# Nanobody mutations at the interface with a PAS fold-4 domain

The target was a PAS fold-4 domain-containing protein from unclassified Betaproteobacteria, and its sequence, possibly one domain of a larger protein, was: MPILIVDTEGTLIFYNDPAEVILDQRFEETGEMPADEWSGLFAVADEARNPIAQEDRPMMMALSERKPFSRTVWMRCSHREWRHVSITAFPLVGEGGQFLGAQMIFWEV

The starting binder was a 122-residue nanobody (VHH): QVQLAESGGGLVQAGGSLRLSCAASGRTFSSVSMGWFRQAPGKERDFVAGIITIIGFTYYADSVKGRFTITRDNYKNTLYLQMDSLKPEDTAVYYCKGIFINVDTKRAYEVWGQGTLVTVSS

In silico complex, binder last:
Amino acid sequence: MPILIVDTEGTLIFYNDPAEVILDQRFEETGEMPADEWSGLFAVADEARNPIAQEDRPMMMALSERKPFSRTVWMRCSHREWRHVSITAFPLVGEGGQFLGAQMIFWEV
Amino acid sequence: QVQLAESGGGLVQAGGSLRLSCAASGRTFSSVSMGWFRQAPGKERDFVAGIITIIGFTYYADSVKGRFTITRDNYKNTLYLQMDSLKPEDTAVYYCKGIFINVDTKRAYEVWGQGTLVTVSS
């Protein structure tokens, strides 16, 4: 299960081993990445193959609206093949309801 | 930083059951996900089961689906693995792993437990 975590600014602050395979990069080597950098690694399109703008992607929607968002999309990272994936993104809250950012998970369908 | 402590390992006959526990202790953290991994002698550490903490989503390795159940008790900050229909090939050291955010620094980090041995005899 690929997991990505962003902070309140959209900075990618963590991704796990399954996500490293997708990104073709290791978190130990890249460290944290600004929103523009990591989101630029992905191409995301709807079921009709129309590009989805960064602000309309599930992770960014979860940050801006502070709500869960799920969507089935075509996605690829860098020069890899397109994958048909279901994405779920949701806000992360700490003790006492403090907003900490958002998390994304996804799987091929 | 969070510390993870596993317990509940032991010797059991094939077809038997065990329940593993992983207690999370520490200050000022938010749990992102938790899971179980295992390492058999001479093999790499393999994924067993995971839970996405906030939404309660559980997922399993194919080799344990239908036999193992992962759960979490939010009040006790404790992760469980109910292992039923155990087979000799389930013999391994079982590790608890968590992904946490320090609510003060806003940094994410991984933590591993020390492991608990499970031996399934034929």

The site was a largely hydrophobic surface formed by the target's strands, including I3, I5, I13, F14, F90, L92, L100 and I105, with M1 and E32 in adjoining loops. In the starting design, the binder's CDR1 lay against I5, V93 and Q103, and its CDR2 covered M1, I3, F90, L92 and I105. CDR3 reached I13, F14 and L100, and its R107 formed a salt bridge with target E32. Residues are numbered sequentially along each chain, not by an antibody scheme.

All structures and binding outcomes described here were computed, and none was measured. Each candidate was built from, and compared with, the best design up to that point, called the reference. Mutations always refer to the binder.

## CDR1 beside I5 and L92

The first candidate, V32->T in CDR1, came out level with the starting design in the prediction. Valine had packed against target I5 and Q103, whereas threonine lay against I5 and L92. The two side chains have nearly the same branched shape, with a hydroxyl in place of a methyl, which probably explains why the exchange mattered so little. The reference was unchanged.

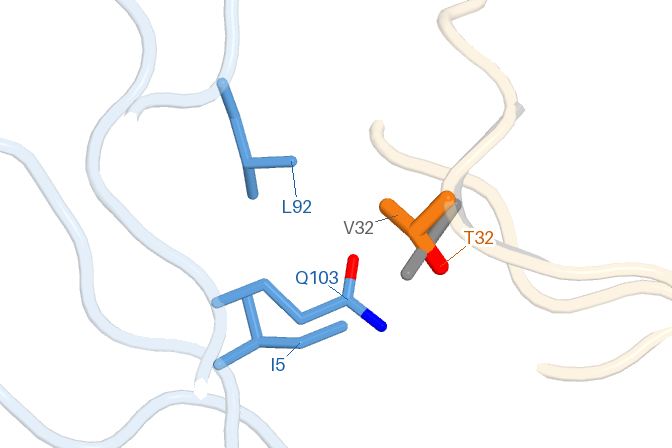
V32->T beside target I5, L92 and Q103, with the old side chain in gray, the new one in orange and the target's residues in blue. The close-ups each come from a single predicted structure, whose polar contacts are dashed; the text counts only contacts that most of the models share.

S30->I, also in CDR1, was superior by the score. Serine had made a hydrogen bond to the backbone of target V93. Isoleucine gave this up and rested on target L92 and L100, while binder I54 lost its own contact with L92. Covering these leucines with an aliphatic side chain was apparently worth more than the interactions lost. This candidate became the reference.

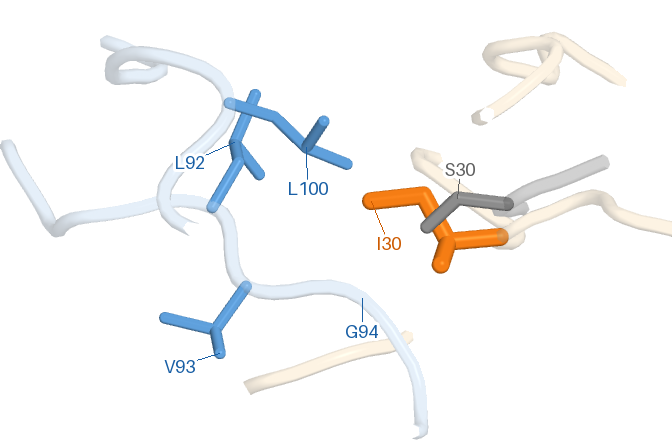
S30->I with target L92, V93, G94 and L100.

With I30->N, the design fell far behind in the prediction. The packing of isoleucine on target L92 and L100 gave way to a complex that could not be placed with confidence. An amide is costly to bury among leucines unless it finds hydrogen-bond partners. Polarity alone is an incomplete explanation, since serine had been tolerated, but the larger asparagine may have been unable to reach the backbone in the same way.

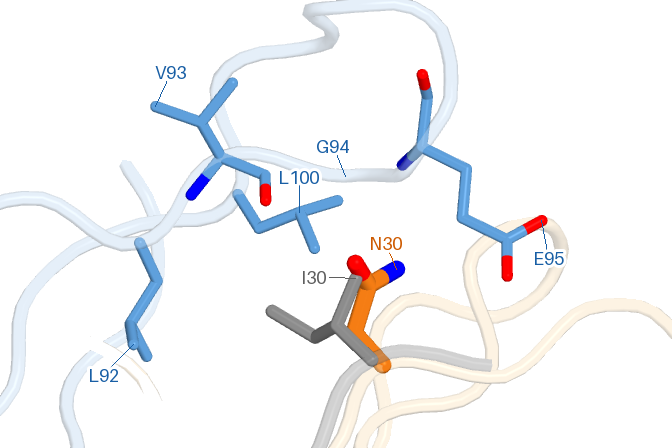
I30->N near target L92, V93, G94, E95 and L100.

## CDR2 near M1, and the CDR1 leucine patch

The CDR2 mutation F57->Q was markedly inferior by the score. Phenylalanine had lain against target M1, and with glutamine no reliable binding arrangement emerged. A flexible, polar side chain was presumably a poor substitute for a ring that offered a broad nonpolar surface to the methionine.

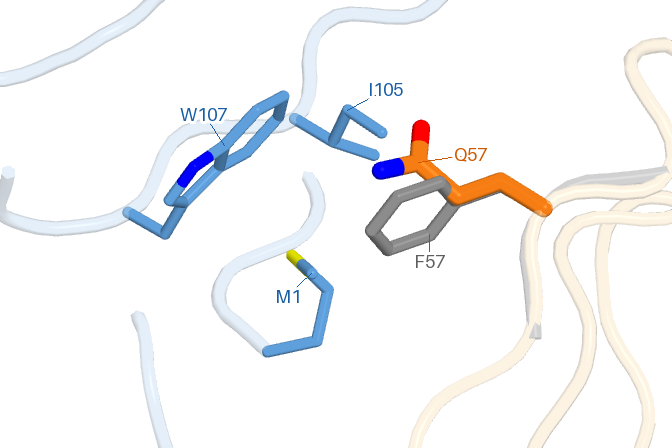
F57->Q, laid onto the earlier design's pose, with target M1, I105 and W107.

A candidate combining S33->R in CDR1, F57->L and Y59->L in CDR2, and A108->P in CDR3 came out far behind in the prediction. In the reference, S33 had only grazed target I3, F57 and Y59 had both contacted M1, and A108 had sat on F14. The candidate's position on the target was uncertain. It had introduced a large charged residue near a nonpolar surface, removed the aromatic rings next to M1 and restricted the CDR3 backbone, but this comparison could not separate those effects.

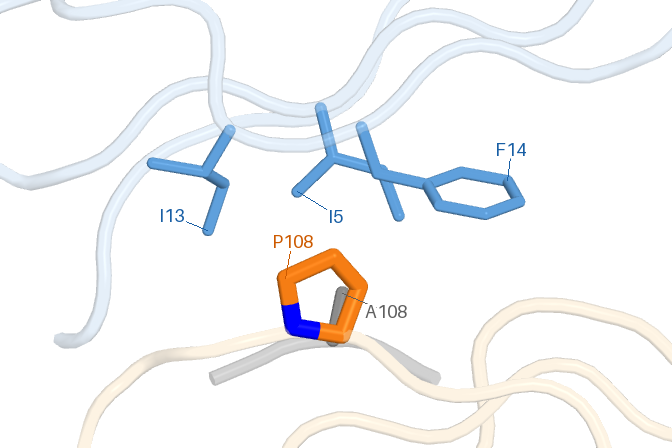
A108->P, laid onto the earlier design's pose, with target I5, I13 and F14.

By the score, I30->W was greatly inferior to the reference. Isoleucine had fitted against target L92 and L100, but the tryptophan candidate yielded no dependable model of the complex. Hydrophobic character was therefore not sufficient at this position, and the rigid indole may have been too bulky for the space.

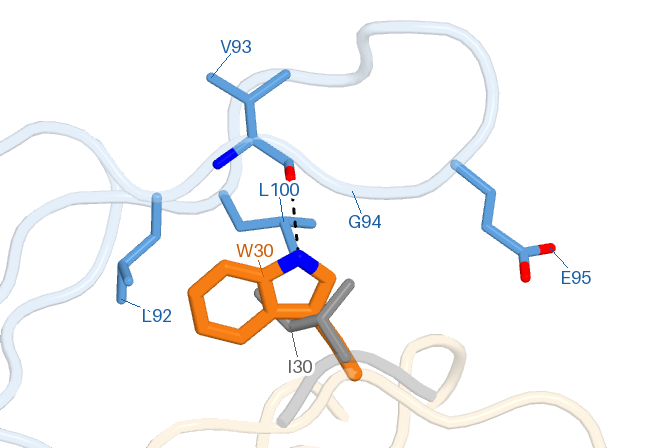
I30->W near target L92, V93, G94, E95 and L100.

I30->L came out ahead in the prediction. Leucine kept the contacts that isoleucine had made with target L92 and L100, and binder I54 regained its contact with L92. Leucine has the same size as isoleucine but branches one carbon farther from the backbone, which may have let CDR1 and CDR2 share L92 more comfortably. The design carrying L30 became the reference.

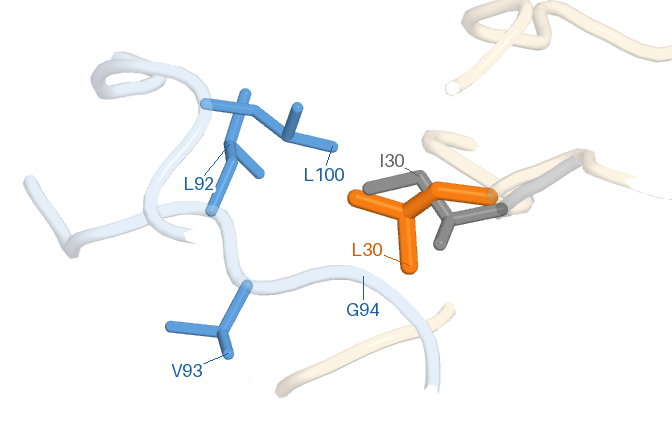
I30->L with target L92, V93, G94 and L100.

Made alone, F57->L was about equal to the reference by the score. Phenylalanine had packed on target M1, while leucine only brushed M1 and I105. Together with the glutamine result, this suggested that a sizeable nonpolar side chain mattered more here than an aromatic ring as such. F57 was retained.

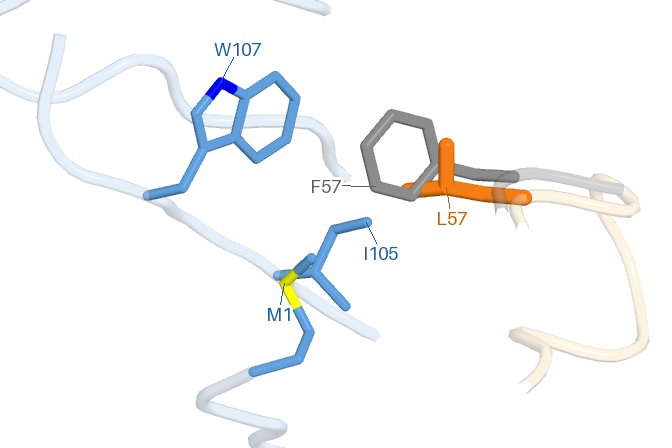
F57->L with target M1, I105 and W107.

## CDR3 and the central strands

The prediction placed I101->T, in CDR3, far behind the reference. Isoleucine had made only slight contact with target I5, L92 and L100, yet with threonine the binder could not be confidently positioned. Such light contacts did not explain so large a loss. The residue may have helped to shape the loop, or a hydroxyl may have been unwelcome in these nonpolar surroundings.

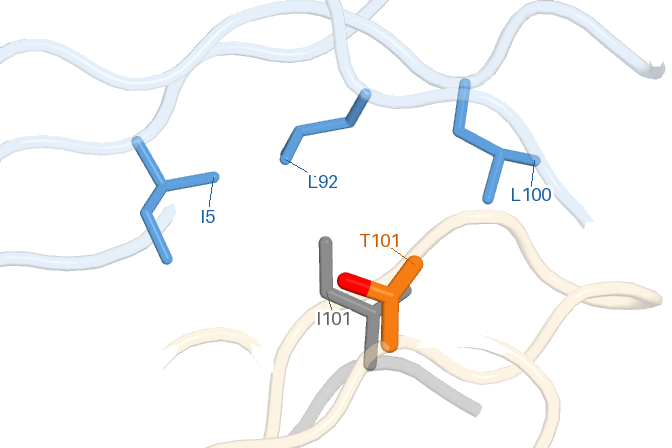
I101->T near target I5, L92 and L100.

L30->Y and V32->S in CDR1, together with I52->M and I55->Y in CDR2, produced a candidate that was far inferior by the score. In the reference, L30 had packed on target L92 and L100, V32 on I5 and Q103, I52 on I3, F90 and I105, and I55 on F90. No trustworthy arrangement replaced these contacts. Tyrosine at position 30 might have met the same difficulty as tryptophan, but with so much of the central packing altered, no single mutation could be blamed.

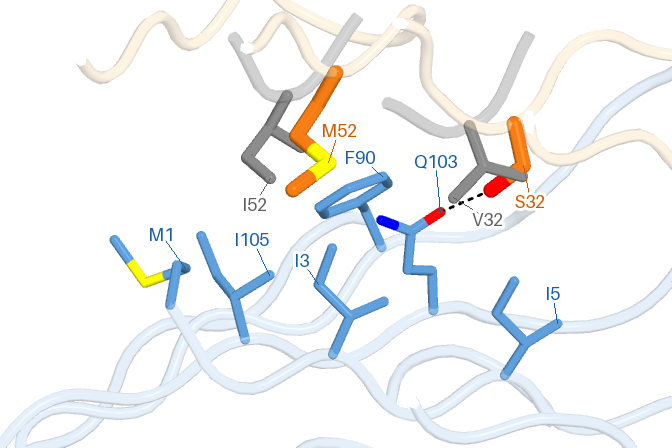
I52->M and V32->S with target M1, I3, I5, F90, Q103 and I105.

The CDR2 mutation I52->L came out behind in the prediction. Isoleucine had reached target I3, F90 and I105, and leucine kept I3 and I105 but lost F90. Branching close to the backbone seemed to help this position meet the phenylalanine ring. The same exchange that had helped at position 30 was thus unfavorable here, although it changed only the shape of the side chain.

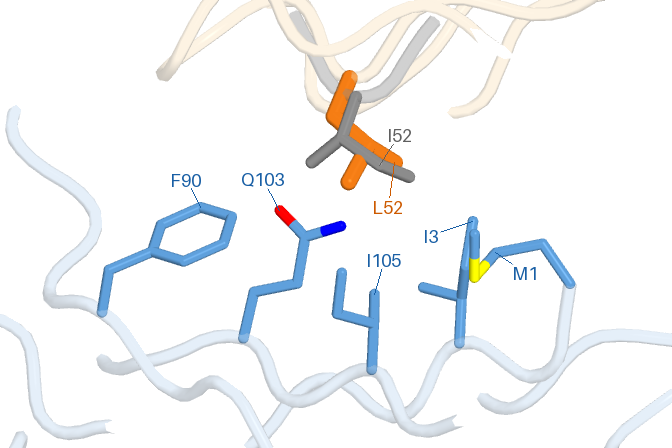
I52->L with target M1, I3, F90, Q103 and I105.

For I101->L, the score showed no real difference from the reference. The glancing contacts of isoleucine with target I5, L92 and L100 were replaced by firmer packing on L100, and binder V103 also came to rest on L100. The added contact brought no predicted benefit. In view of the threonine result, the position appeared to need nonpolar bulk without being particular about branching. I101 stayed in the reference.

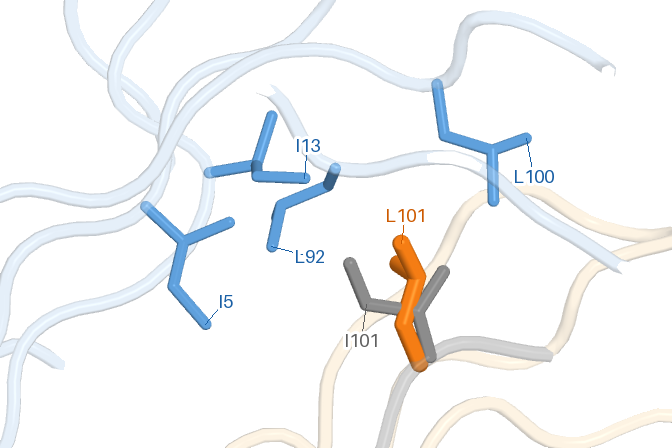
I101->L with target I5, I13, L92 and L100.

I99->Q, also in CDR3, left the design far behind in the prediction. Both the old and the new side chain packed against target F14, so the contacts alone did not account for the result. A plausible inference is that glutamine occupied the site while burying a polar amide where isoleucine had presented only hydrocarbon.

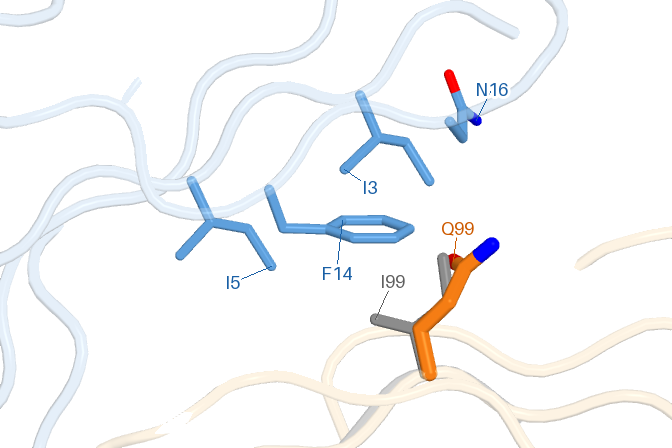
I99->Q with target I3, I5, F14 and N16.

## CDR2 from M1 to F90, with neighboring loops

F57->A proved far inferior by the score. Phenylalanine had rested on target M1, but alanine made no consistent contact with the target. Leucine had been tolerated here and glutamine had not, so the position seemed to require both reach and nonpolar character. A methyl group supplied only the latter.

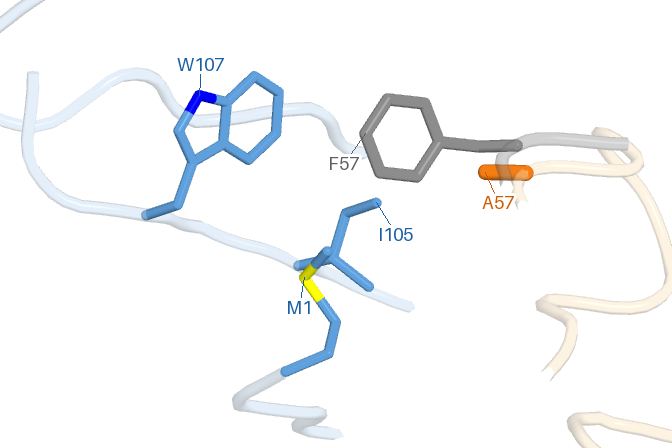
F57->A with target M1, I105 and W107.

On its own, Y59->L in CDR2 came out far behind in the prediction. Leucine packed on target M1 just as tyrosine had, leaving the loss unexplained by contacts. The flat ring or its hydroxyl may have contributed something that leucine could not. This mutation could have been enough to account for the poor result of the earlier combination containing it, although the effects of S33->R and A108->P remained unknown.

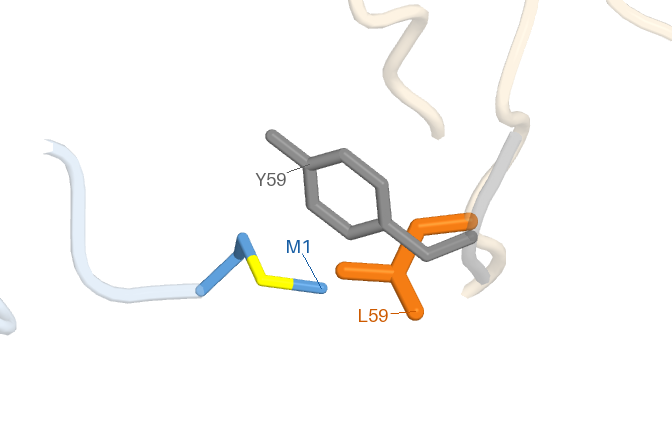
Y59->L beside target M1.

The combination of F57->L and Y59->L in CDR2 with I99->T and I101->H in CDR3 was heavily inferior by the score. In the reference, the aromatic residues had contacted target M1, I99 had packed on F14, and I101 had lightly touched I5, L92 and L100. The candidate did not settle into a convincing complex. This agreed with the losses from Y59->L alone and from other polar substitutions at positions 99 and 101, though the share of each mutation was unresolved.

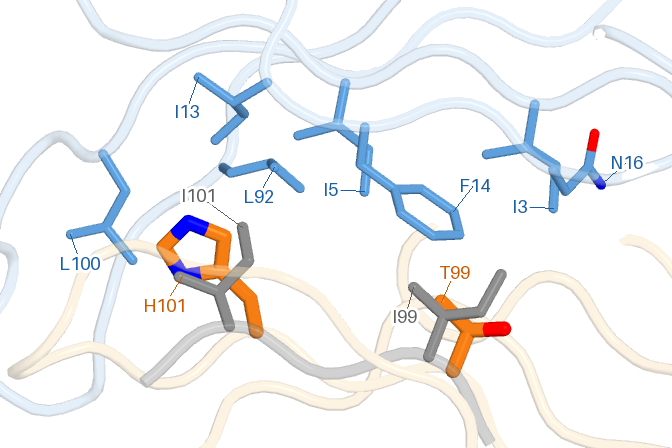
I99->T and I101->H with target I3, I5, I13, F14, N16, L92 and L100.

A candidate with V32->T in CDR1, I52->T and I54->Q in CDR2, and D104->E in CDR3 came out ahead in the prediction. T32 again exchanged target Q103 for L92 while keeping I5. T52 lost I3 but retained F90 and I105, consistent with a preference for branching near the backbone. Q54 kept the packing of isoleucine on F90 and L92 and added a hydrogen bond to the backbone of V93, the residue once engaged by S30. Binder F57 gained a contact with I105, and position 104 had no lasting target contact before or after.

The new hydrogen bond offered a plausible reason for the gain, since this glutamine had a partner for its amide. However, only V32->T had been examined alone, with no effect, so the credit belonged to the set. All four mutations were carried into the new reference.

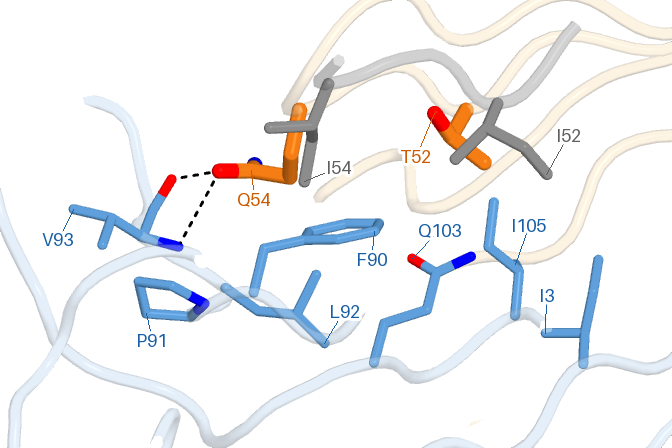
I52->T and I54->Q with target I3, F90, P91, L92, V93, Q103 and I105.

## The interface as a whole

That candidate was the best overall, and its sequence was: QVQLAESGGGLVQAGGSLRLSCAASGRTFLSTSMGWFRQAPGKERDFVAGITTQIGFTYYADSVKGRFTITRDNYKNTLYLQMDSLKPEDTAVYYCKGIFINVETKRAYEVWGQGTLVTVSS

It differed from the starting design by S30->L, V32->T, I52->T, I54->Q and D104->E, and came out far ahead of it in the prediction, with a confidently modelled interface. L30 now also touched target V93, and F57 lay against I105 and W107 instead of M1. The initial salt bridge between binder R107 and target E32 was not among its contacts.

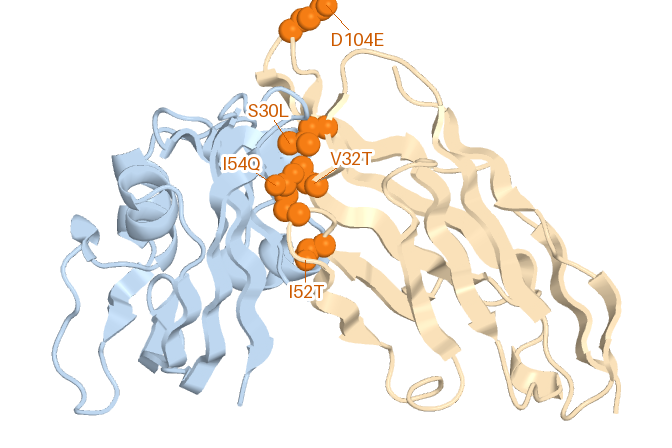
The whole final complex, with the target in pale blue, the binder in pale orange and the side chains that differ from the start as orange spheres.

The predictions favored a binder that covered the target's hydrophobic strands with side chains of closely matched size and shape. Against target L92 and L100, binder position 30 did best with leucine, followed by isoleucine. Position 32 accepted valine or threonine over I5. Target F90 was covered by positions 52, 54 and 55, with a preference for a beta-branched residue at 52 and, in the best design, a glutamine at 54 that also reached the V93 backbone. Toward M1 and I105, the predictions favored phenylalanine or leucine at 57 and tyrosine at 59. In CDR3 they favored isoleucine at 99 against F14 and isoleucine or leucine at 101, while K106, A108 and E110 completed the contacts with L100, I13 and F14.

The substitutions to avoid, according to the predictions, were asparagine or tryptophan at 30, leucine at 52 or 59, a very small or polar residue at 57, and polar residues at 99 or 101. Polar groups appeared acceptable where they preserved a branched shape at 32 and 52, or where they found a backbone partner at V93.